The target is a Rieske (2Fe-2S) protein from the Rhizobium/Agrobacterium group.

Target sequence: MTSPLDVFVPHYTIYLNDFNNIEINAKDGRKTLAEYLVCSEDEIADGGRKVVACGEREIGIFRVKGALHAWHNMCPHRQGPICQGRIYPEVVEPVDDKGEVRTLQYNEENMHVACPWHGWEFNLETGRNAGPAKYRLHRAELAIREGQIYVVL

Starting nanobody, numbered sequentially along the chain: QVQLQESGGGLVQAGGSLRLSCAASGTIPSGYYTGWYRQAPGKERELVASIYSSGGTYYADSVKGRFTISRDNAKNTVYLQMNSLKPEDTAVYYCAVRRIIVSSGRRPTDYWGQGTQVTVSS

Co-folded model of the target and the binder:
């Protein structure tokens, strides 16, 4: 059990975890947003990712077309670790006027991540499943402070 | 409020160079990056290069080694030096100031310039 540091900010208790991250909780019992330090804003390369632990949750942070998108590491299919999946361009199967599939094509504008458990693919910018449209990844919120990325839960 | 003015486009022969400028009016907010995008006819707009407040940069593979993005903070201006130009670089080039983070809900306003034409003749 990690004890809170005795740093008094009105209505908040501040915790430092083993990785020197700061968690802030309101003393009146209301859950407030906690911020978890990740890395500098330019550390994640385009097409790259970083997966971090934030309390009981894991968050994958991906750089796509210059912007940062963060997703909870839980596939909506069977809760697999989606953020550990391989990244692929969207596969397009053009169909001719006879209904036959032609040579496979790739749409590199739409990058997907595939869940390692059952191969379900999700668009990294929208979180939408490539198959059943009702399934989406759960977006995590980020903040930038003095050039550093924080996950906000 | 940020307004962006692009300049430096034009016609150039293959192998030549151009320097694009993006002058910003007003203060660029924390948590934004400046990027150069391009759009050729019939194609989607693509990120060419970006520069972050930390000074970090990114380049599309198609331009690495030929293009250099830089910033002059005193002039509040971002430059794209384009060397060894190829006909494939022909496009309208846009400067943009965009949020680094994509959040849930409505997107915050991005800031875009009007675009400047770059034409590379063979």
């Amino acid at each position: 059990m990690t004890s809170p540091l005795d740093v008094f900010v009105p209505h908040y208790t501040i915790y430092l975890n083993d990785f020197n991250n700061i968690e802030i909780n309101a003393k009146d019992g209301r859950k407030t947003l906690a911020e978890y330090l990740v890395c500098s804003e330019d550390e994640i390369a385009d097409g790259g990712r970083k997966v971090v632990a934030c309390g009981e949750r894991e968050i994958g942070i991906f750089r796509v077309k210059g912007a940062l998108h963060a997703w909870h590491n839980m596939c909506p299919h069977r809760q697999g670790p989606i953020c550990q999946g391989r990244i692929y361009p969207e596969v397009v199967e053009p169909v001719d006027d006879k209904g036959e599939v032609r040579t496979l094509q790739y749409n590199e504008e739409n990058m997907h991540v595939a869940c390692p458990w059952h191969g379900w693919e999700f668009n990294l910018e929208t979180g939408r499943n490539a198959g059943p449209a009702k399934y989406r990844l759960h977006r995590a919120e980020l903040a930038i402070r003095e050039g550093q990325i924080y996950v906000v839960l | 409020q940020v307004q962006l003015q692009e300049s430096g486009g034009g016609l150039v022969q293959a192998g030549g160079s151009l320097r694009l400028s993006c002058a910003a009016s007003g203060t660029i907010p924390s948590g934004y990056y400046t990027g150069w995008y391009r759009q050729a006819p019939g194609k989607e707009r693509e990120l060419v290069a970006s520069i972050y407040s930390s000074g970090g940069t990114y380049y599309a593979d198609s331009v690495k080694g030929r293009f250099t993005i830089s910033r002059d903070n005193a002039k509040n201006t971002v430059y794209l030096q384009m060397n060894s130009l190829k006909p494939e670089d022909t496009a309208v080039y846009y400067c943009a100031v965009r949020r680094i983070i994509v959040s849930s809900g409505r997107r915050p306003t991005d800031y875009w310039g009007q675009g400047t034409q770059v034409t590379v003749s063979s």

Every structure and effect described here is computed, and none rests on a binding measurement.

## Mutant 1: S54T and I100F

The computed result of S54T with I100F is weaker binding. In the parent sequence, initially the starting nanobody, Ser54 of CDR2 hydrogen-bonds to target Asp42, while Ile100 of CDR3 rests against target Leu68 and pairs with its backbone. The mutant cannot be placed reliably, and the added bulk at either position may be responsible.

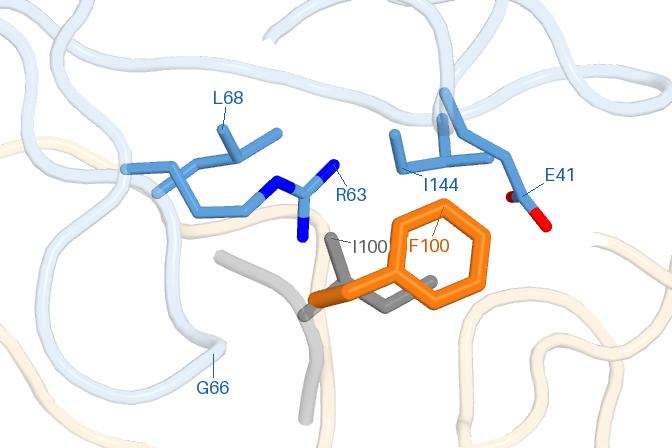
I100F overlaid on the parent pose near target Glu41, Leu68 and Ile144, with the old side chain gray, the new one orange and target residues blue. These views use one predicted model apiece and draw its polar contacts as dashes; some don't hold up in repeat predictions, and the text doesn't count them.

## Mutant 2: G31I and S103R

As a result of G31I and S103R, predicted affinity decreases. Gly31 in CDR1 only grazes target Ile144, as Ser103 in CDR3 does target Arg139 and Glu141. Larger side chains could in principle extend these contacts, but no dependable binding mode emerges.

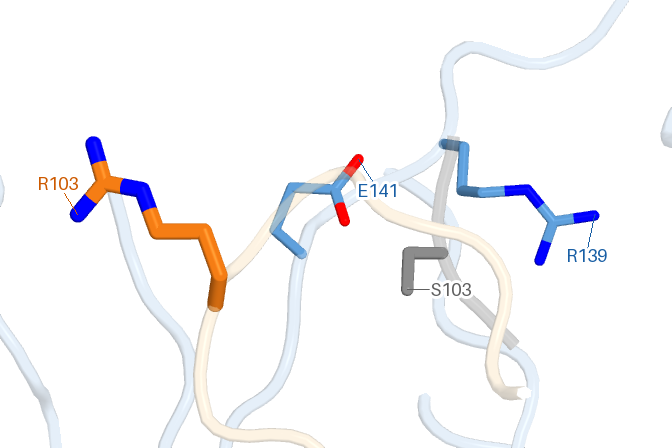
S103R superimposed on the parent pose, with target Arg139 and Glu141.

## Mutant 3: Y33S and S103I

With Y33S and S103I, the modelled affinity for the target falls. The first removes a CDR1 ring that lies against target Gly66, and the second puts a hydrophobic group near charged target Arg139 and Glu141. Either could be unfavorable, and the mutant's placement is uncertain.

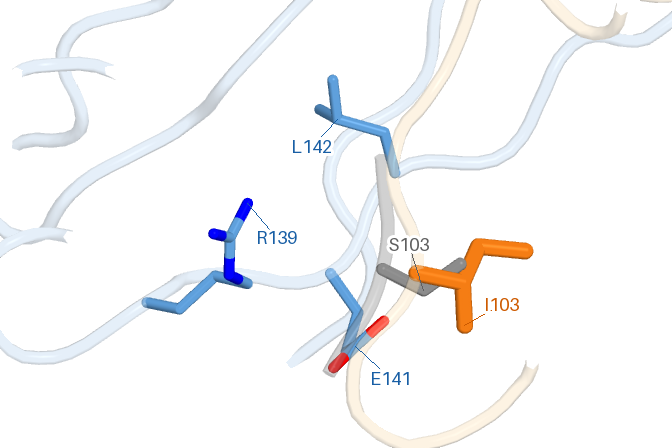
S103I beside target Arg139, Glu141 and Leu142.

## Mutant 4: Y52G and S54Y

The Y52G/S54Y mutant looks like a step backward in predicted binding. Tyr52 in CDR2 leans on target Arg63 and hydrogen-bonds to it and to the target's Gly66 backbone. Glycine can replace none of this, while a bulky ring displaces the serine that binds target Asp42. No credible complex results.

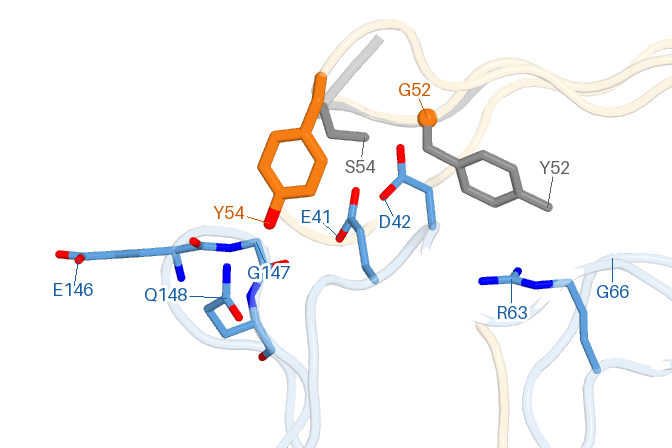
Y52G and S54Y overlaid on the parent pose, near target Glu41, Asp42, Arg63 and Gly66.

## Mutant 5: G56H and V102Y

Weaker binding is computed for G56H with V102Y. Gly56 in CDR2 just brushes target Asp42. Val102 in CDR3 sits against target His69, and its backbone hydrogen-bonds to target Leu68 and Arg139. The new rings may be hard to accommodate, although the pose is too uncertain to show this.

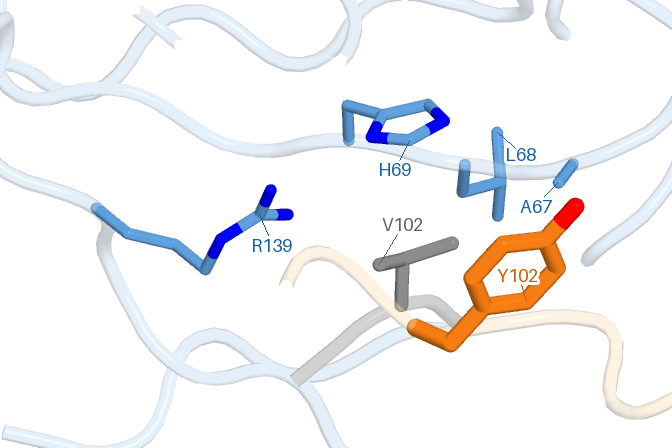
V102Y superimposed on the parent pose, with target Ala67, Leu68, His69 and Arg139.

## Mutant 6: G56V and Y58K

G56V and Y58K together decrease predicted affinity. Lysine might seem a natural partner for target Asp46, but it costs the broad face that CDR2 Tyr58 presents to that residue. Valine also restricts the backbone at position 56 more than glycine does. The mutant has no well-defined pose in which to separate these effects.

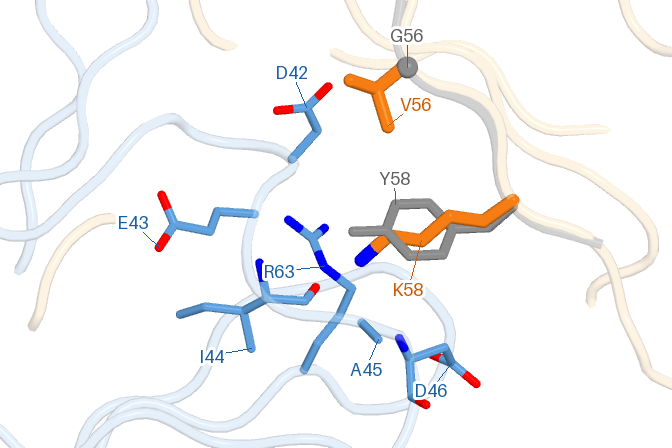
Y58K and G56V overlaid on the parent pose, along target Asp42 to Asp46 and Arg63.

## Mutant 7: Y52D and S54H

With Y52D and S54H, expected affinity falls. Aspartate could pair with target Arg63, but it lacks the reach of tyrosine and brings negative charge near target Glu41 and Asp42. Histidine replaces the small hydroxyl that binds Asp42. The geometry of the resulting complex is unresolved.

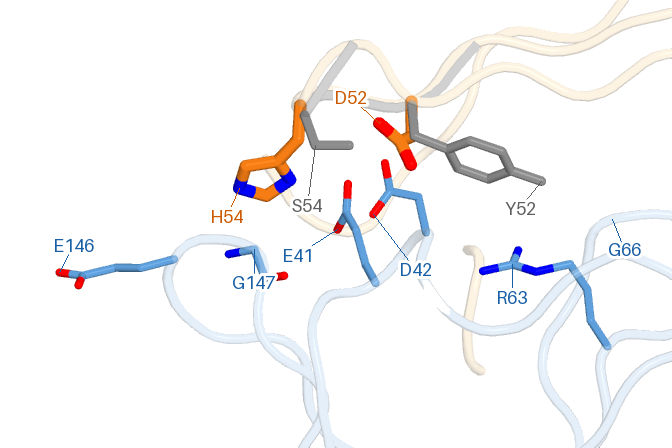
Y52D and S54H superimposed on the parent pose, near target Glu41, Asp42, Arg63 and Gly66.

## Mutant 8: Y58L and V102Y

In the prediction, Y58L with V102Y looks like a setback. Leucine removes the ring beside target Asp46, tyrosine enlarges the residue beside target His69, and no reliable pose is found. V102Y has now fared poorly with different partners, which casts suspicion on it without isolating it.

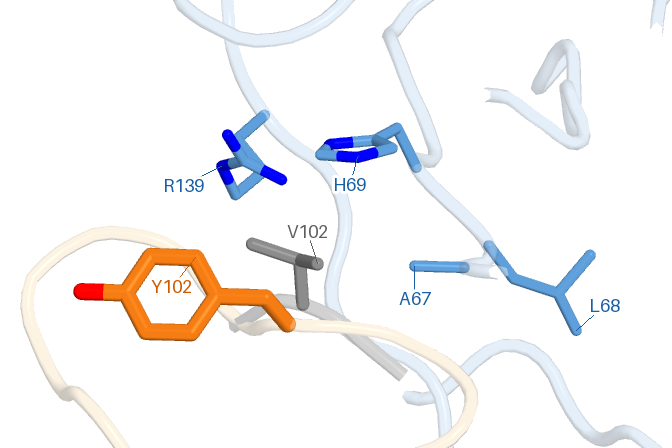
V102Y overlaid on the parent pose, beside target Leu68, His69 and Arg139.

## Mutant 9: Y52L and S53K

The computed result of Y52L with S53K is much tighter binding, and this mutant becomes the parent sequence. Leu52 stays against target Arg63 but gives up the tyrosine's hydrogen bonds. Lys53 loses the serine's bonds to target Glu41 and finds no stable partner, though its charge may suit the acidic loop nearby.

The nanobody also shifts. Its Gly31 backbone now binds target Glu41, and its Tyr58 reaches target Lys65. Framework Glu44 leaves the like-charged target Glu109, although framework Asp61 approaches target Glu108, and the binder's Val102 loses its bond to target Arg139. The gain plausibly reflects this reseating, and neither substitution can be credited alone.

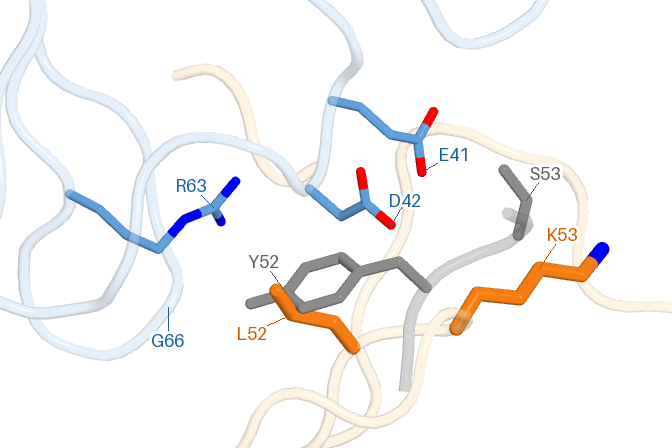
Y52L and S53K with target Glu41, Asp42, Arg63 and Gly66.

## Mutant 10: S30N and S104H

As a result of S30N and S104H, predicted affinity decreases sharply. Ser30 in CDR1 lightly contacts target Glu41, Ile144 and Gly147, while Ser104 in CDR3 binds target Glu141 through both backbone and hydroxyl. The replacements remain polar but are larger and may fit poorly, and the mutant cannot be positioned with confidence.

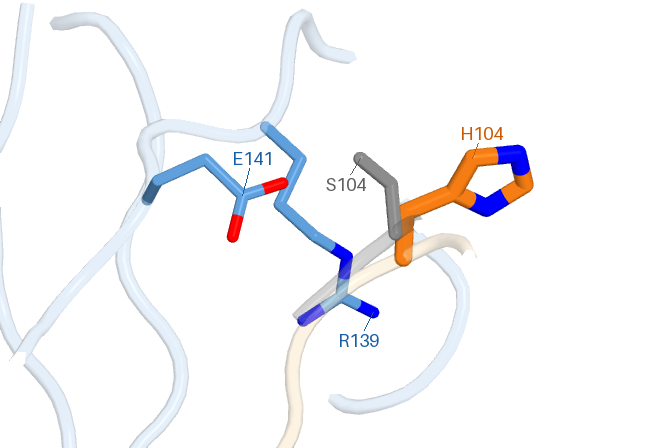
S104H beside target Arg139 and Glu141.

## Mutant 11: I101L and R107E

With I101L and R107E, modelled affinity rises, and both are carried forward. Ile101 in CDR3 lies along the target strand formed by Leu142, Ala143 and Ile144. Leucine, which branches farther from the backbone, keeps these contacts and adds target Leu68, suggesting a better fit to this hydrophobic patch. Position 107 has no persistent contact before or after, so its share is unknown.

Elsewhere, the binder's Tyr33 gains a hydrogen bond to the backbone of target Lys65, and its Lys53 backbone gains one to target Asp42. Binder Val102 and Ser104 lose their bonds to target Leu68 and Glu141, respectively.

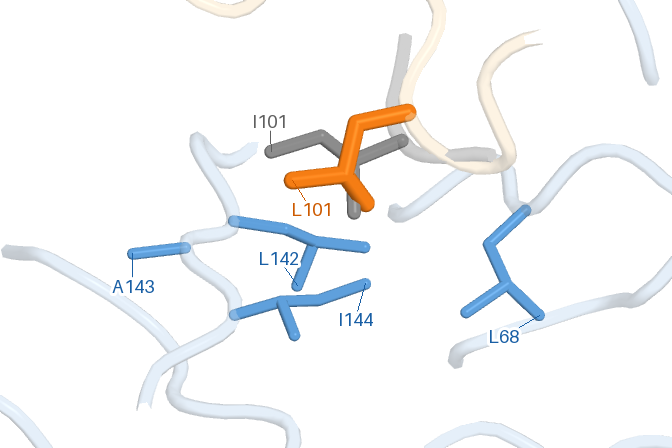
I101L among target Leu68, Leu142, Ala143 and Ile144.

## Mutant 12: S54D and L101N

The S54D/L101N mutant looks like a large step backward in predicted binding. Aspartate puts a like charge where Ser54 hydrogen-bonds to target Asp42, and asparagine puts a polar amide where Leu101 meets the hydrophobic patch. Either mismatch could account for the absence of a convincing pose.

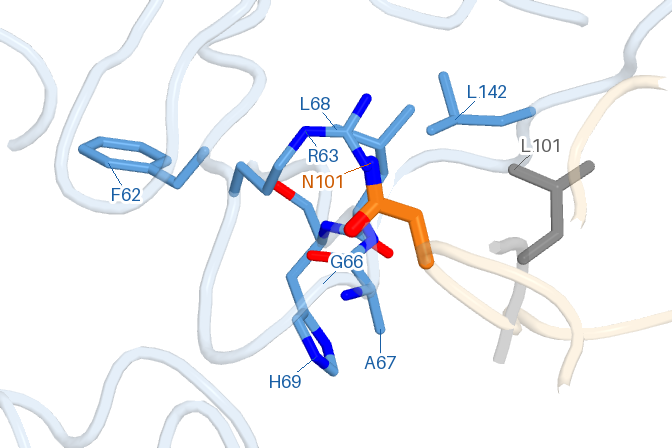
L101N overlaid on the parent pose, near target Ala67, Leu68, His69 and Leu142.

## Mutant 13: L52Y and L101I

Far weaker binding is computed for L52Y with L101I, which restore the starting residues. Tyr52 recovers its hydrogen bonds to target Arg63 and Gly66, and the backbones of binder Val102 and Ser104 bind the target again. However, Ile101 loses target Leu68, the binder's Lys53 and Ser54 backbones release target Asp42, and its Ser30 loses a bond to target Glu41. Close engagement of the acidic loop and the hydrophobic patch thus appears to matter more than the recovered bonds.

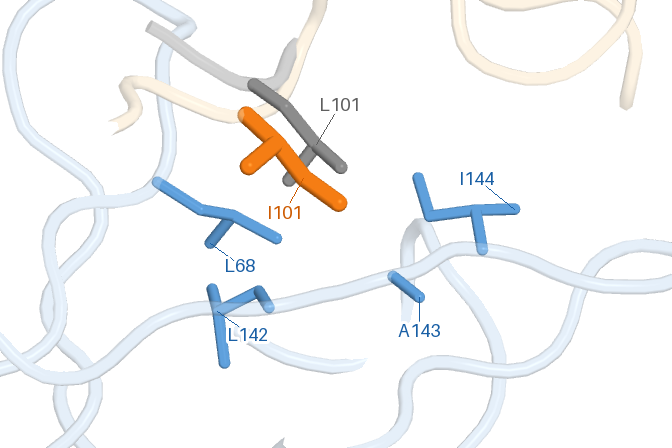
L101I with target Leu68, Leu142, Ala143 and Ile144.

## Mutant 14: S30R and T109K

S30R and T109K together decrease predicted affinity greatly. Ser30 hydrogen-bonds to target Glu41, whereas Thr109 in CDR3 has no lasting contact. Arginine could form a salt bridge with Glu41, yet no trustworthy pose appears. Together with the S30N mutant, this hints that position 30 needs a compact side chain.

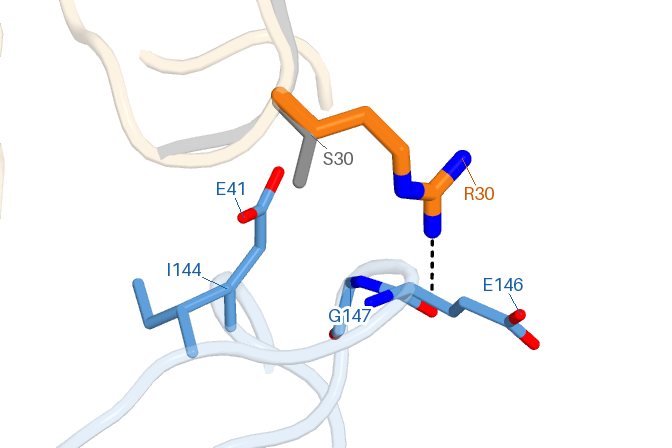
S30R near target Glu41, Ile144, Glu146 and Gly147.

## Mutant 15: Y58F and L101Y

With Y58F and L101Y, expected affinity falls steeply. Phe58 preserves the contacts with target Asp46 and Lys65, while Tyr101 stays on the target strand but loses Leu68. In CDR1, Ser30 lets go of target Glu41, and Tyr33 of target Lys65 and Gly66. Renewed contacts from binder Val102 and Ser104 do not compensate. The larger residue at 101 may lever the binder out of position, though Y58F is not excluded as a cause.

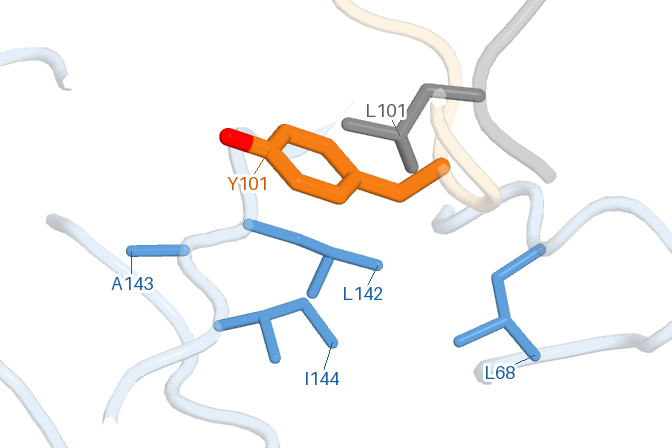
L101Y with target Leu68, Leu142, Ala143 and Ile144.

## Mutant 16: Y32E and L52F

In the prediction, Y32E with L52F looks like a major setback. Tyr32 in CDR1 only skims target Glu41, so glutamate risks repulsion there. Phenylalanine returns a rigid ring to the place where Leu52 fits against target Asp42 and Arg63. Both explanations are tentative because the binding mode is unresolved.

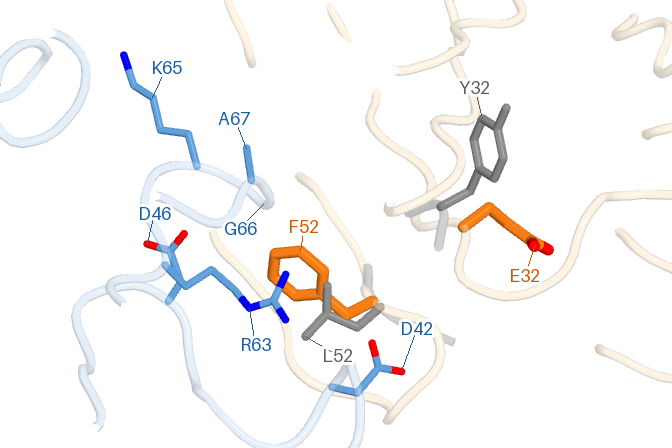
L52F and Y32E superimposed on the parent pose, near target Asp42, Arg63, Lys65 and Gly66.

## Mutant 17: S30T and L52V

The computed result of S30T with L52V is much weaker binding, with no reliable pose. Both are conservative substitutions, but both introduce branching next to the backbone. Threonine may misdirect the hydroxyl that binds target Glu41, and valine may be too short to span target Asp42 and Arg63.

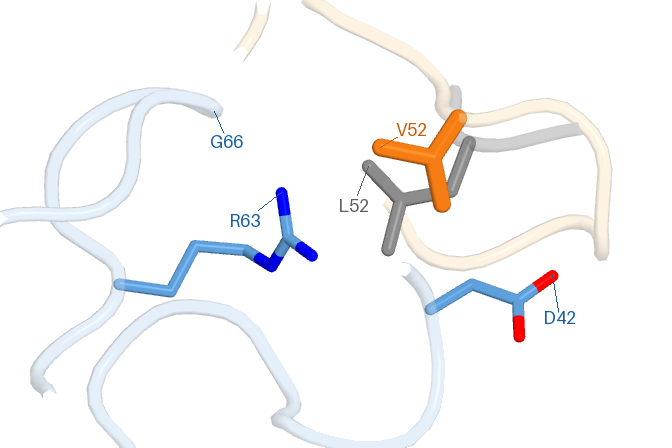
L52V with target Asp42, Arg63 and Gly66.

## Mutant 18: R98L and R106E

As a result of R98L and R106E, predicted affinity increases, and both are retained. Neither CDR3 position holds a stable contact with the target before or after, and the only reported change is that binder Val102 leaves target His69. The contacts do not explain the gain, which might arise indirectly through the shape or charge of the loop.

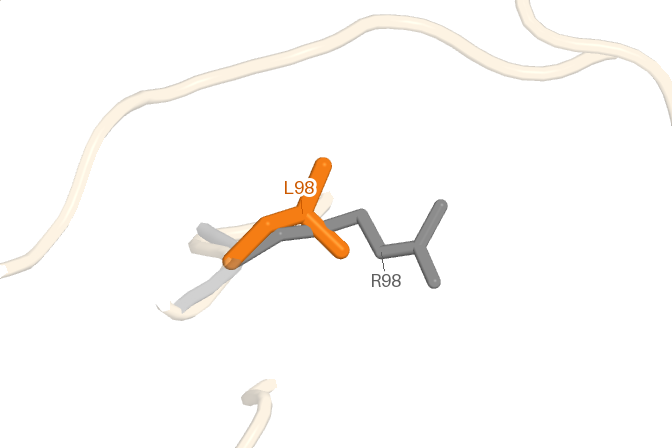
R98L, with no target residue close enough to be drawn.

## The resulting design

Mutant 18 is the best design overall, combining Y52L, S53K, R98L, I101L, R106E and R107E. Its interface is modelled with confidence, and it is predicted to bind far more tightly than the starting nanobody.

Final sequence: QVQLQESGGGLVQAGGSLRLSCAASGTIPSGYYTGWYRQAPGKERELVASILKSGGTYYADSVKGRFTISRDNAKNTVYLQMNSLKPEDTAVYYCAVLRILVSSGEEPTDYWGQGTQVTVSS

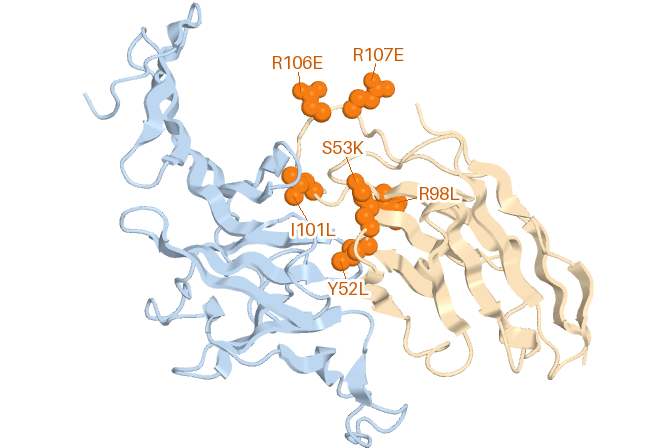
The final complex, with the target pale blue, the binder pale orange and side chains that differ from the start as orange spheres.

## What the target asks of a binder

The predictions favor aliphatic residues against the target's hydrophobic patch. Binder Ile100 contacts target Leu68 and Ile144 and pairs with the Leu68 backbone, while Leu101 bridges Leu68 and the strand from Leu142 to Ile144. Leucine is also favored at binder position 52, against target Asp42 and Arg63.

At the target's Glu41 and Asp42, they favor small hydrogen-bond donors and backbone contacts, supplied by binder Ser30, Gly31 and Ser54 and the main chain of Lys53. Between these regions, the rings of binder Tyr33 and Tyr58 cover target Gly66, Lys65 and Asp46, assisted by framework Leu47. Mutants that remove CDR3 arginines outside the interface also do better, for reasons the contacts leave open.

Because every substitution is tested in a pair, these preferences remain inferences. The predictions argue against enlarging the serines at binder positions 30 and 54, placing acidic residues near the target's acidic loop, and replacing Leu52 or Leu101 with aromatic, polar or beta-branched residues. They also caution against pursuing hydrogen bonds from Tyr52 or the CDR3 tip at the expense of the fit around those leucines.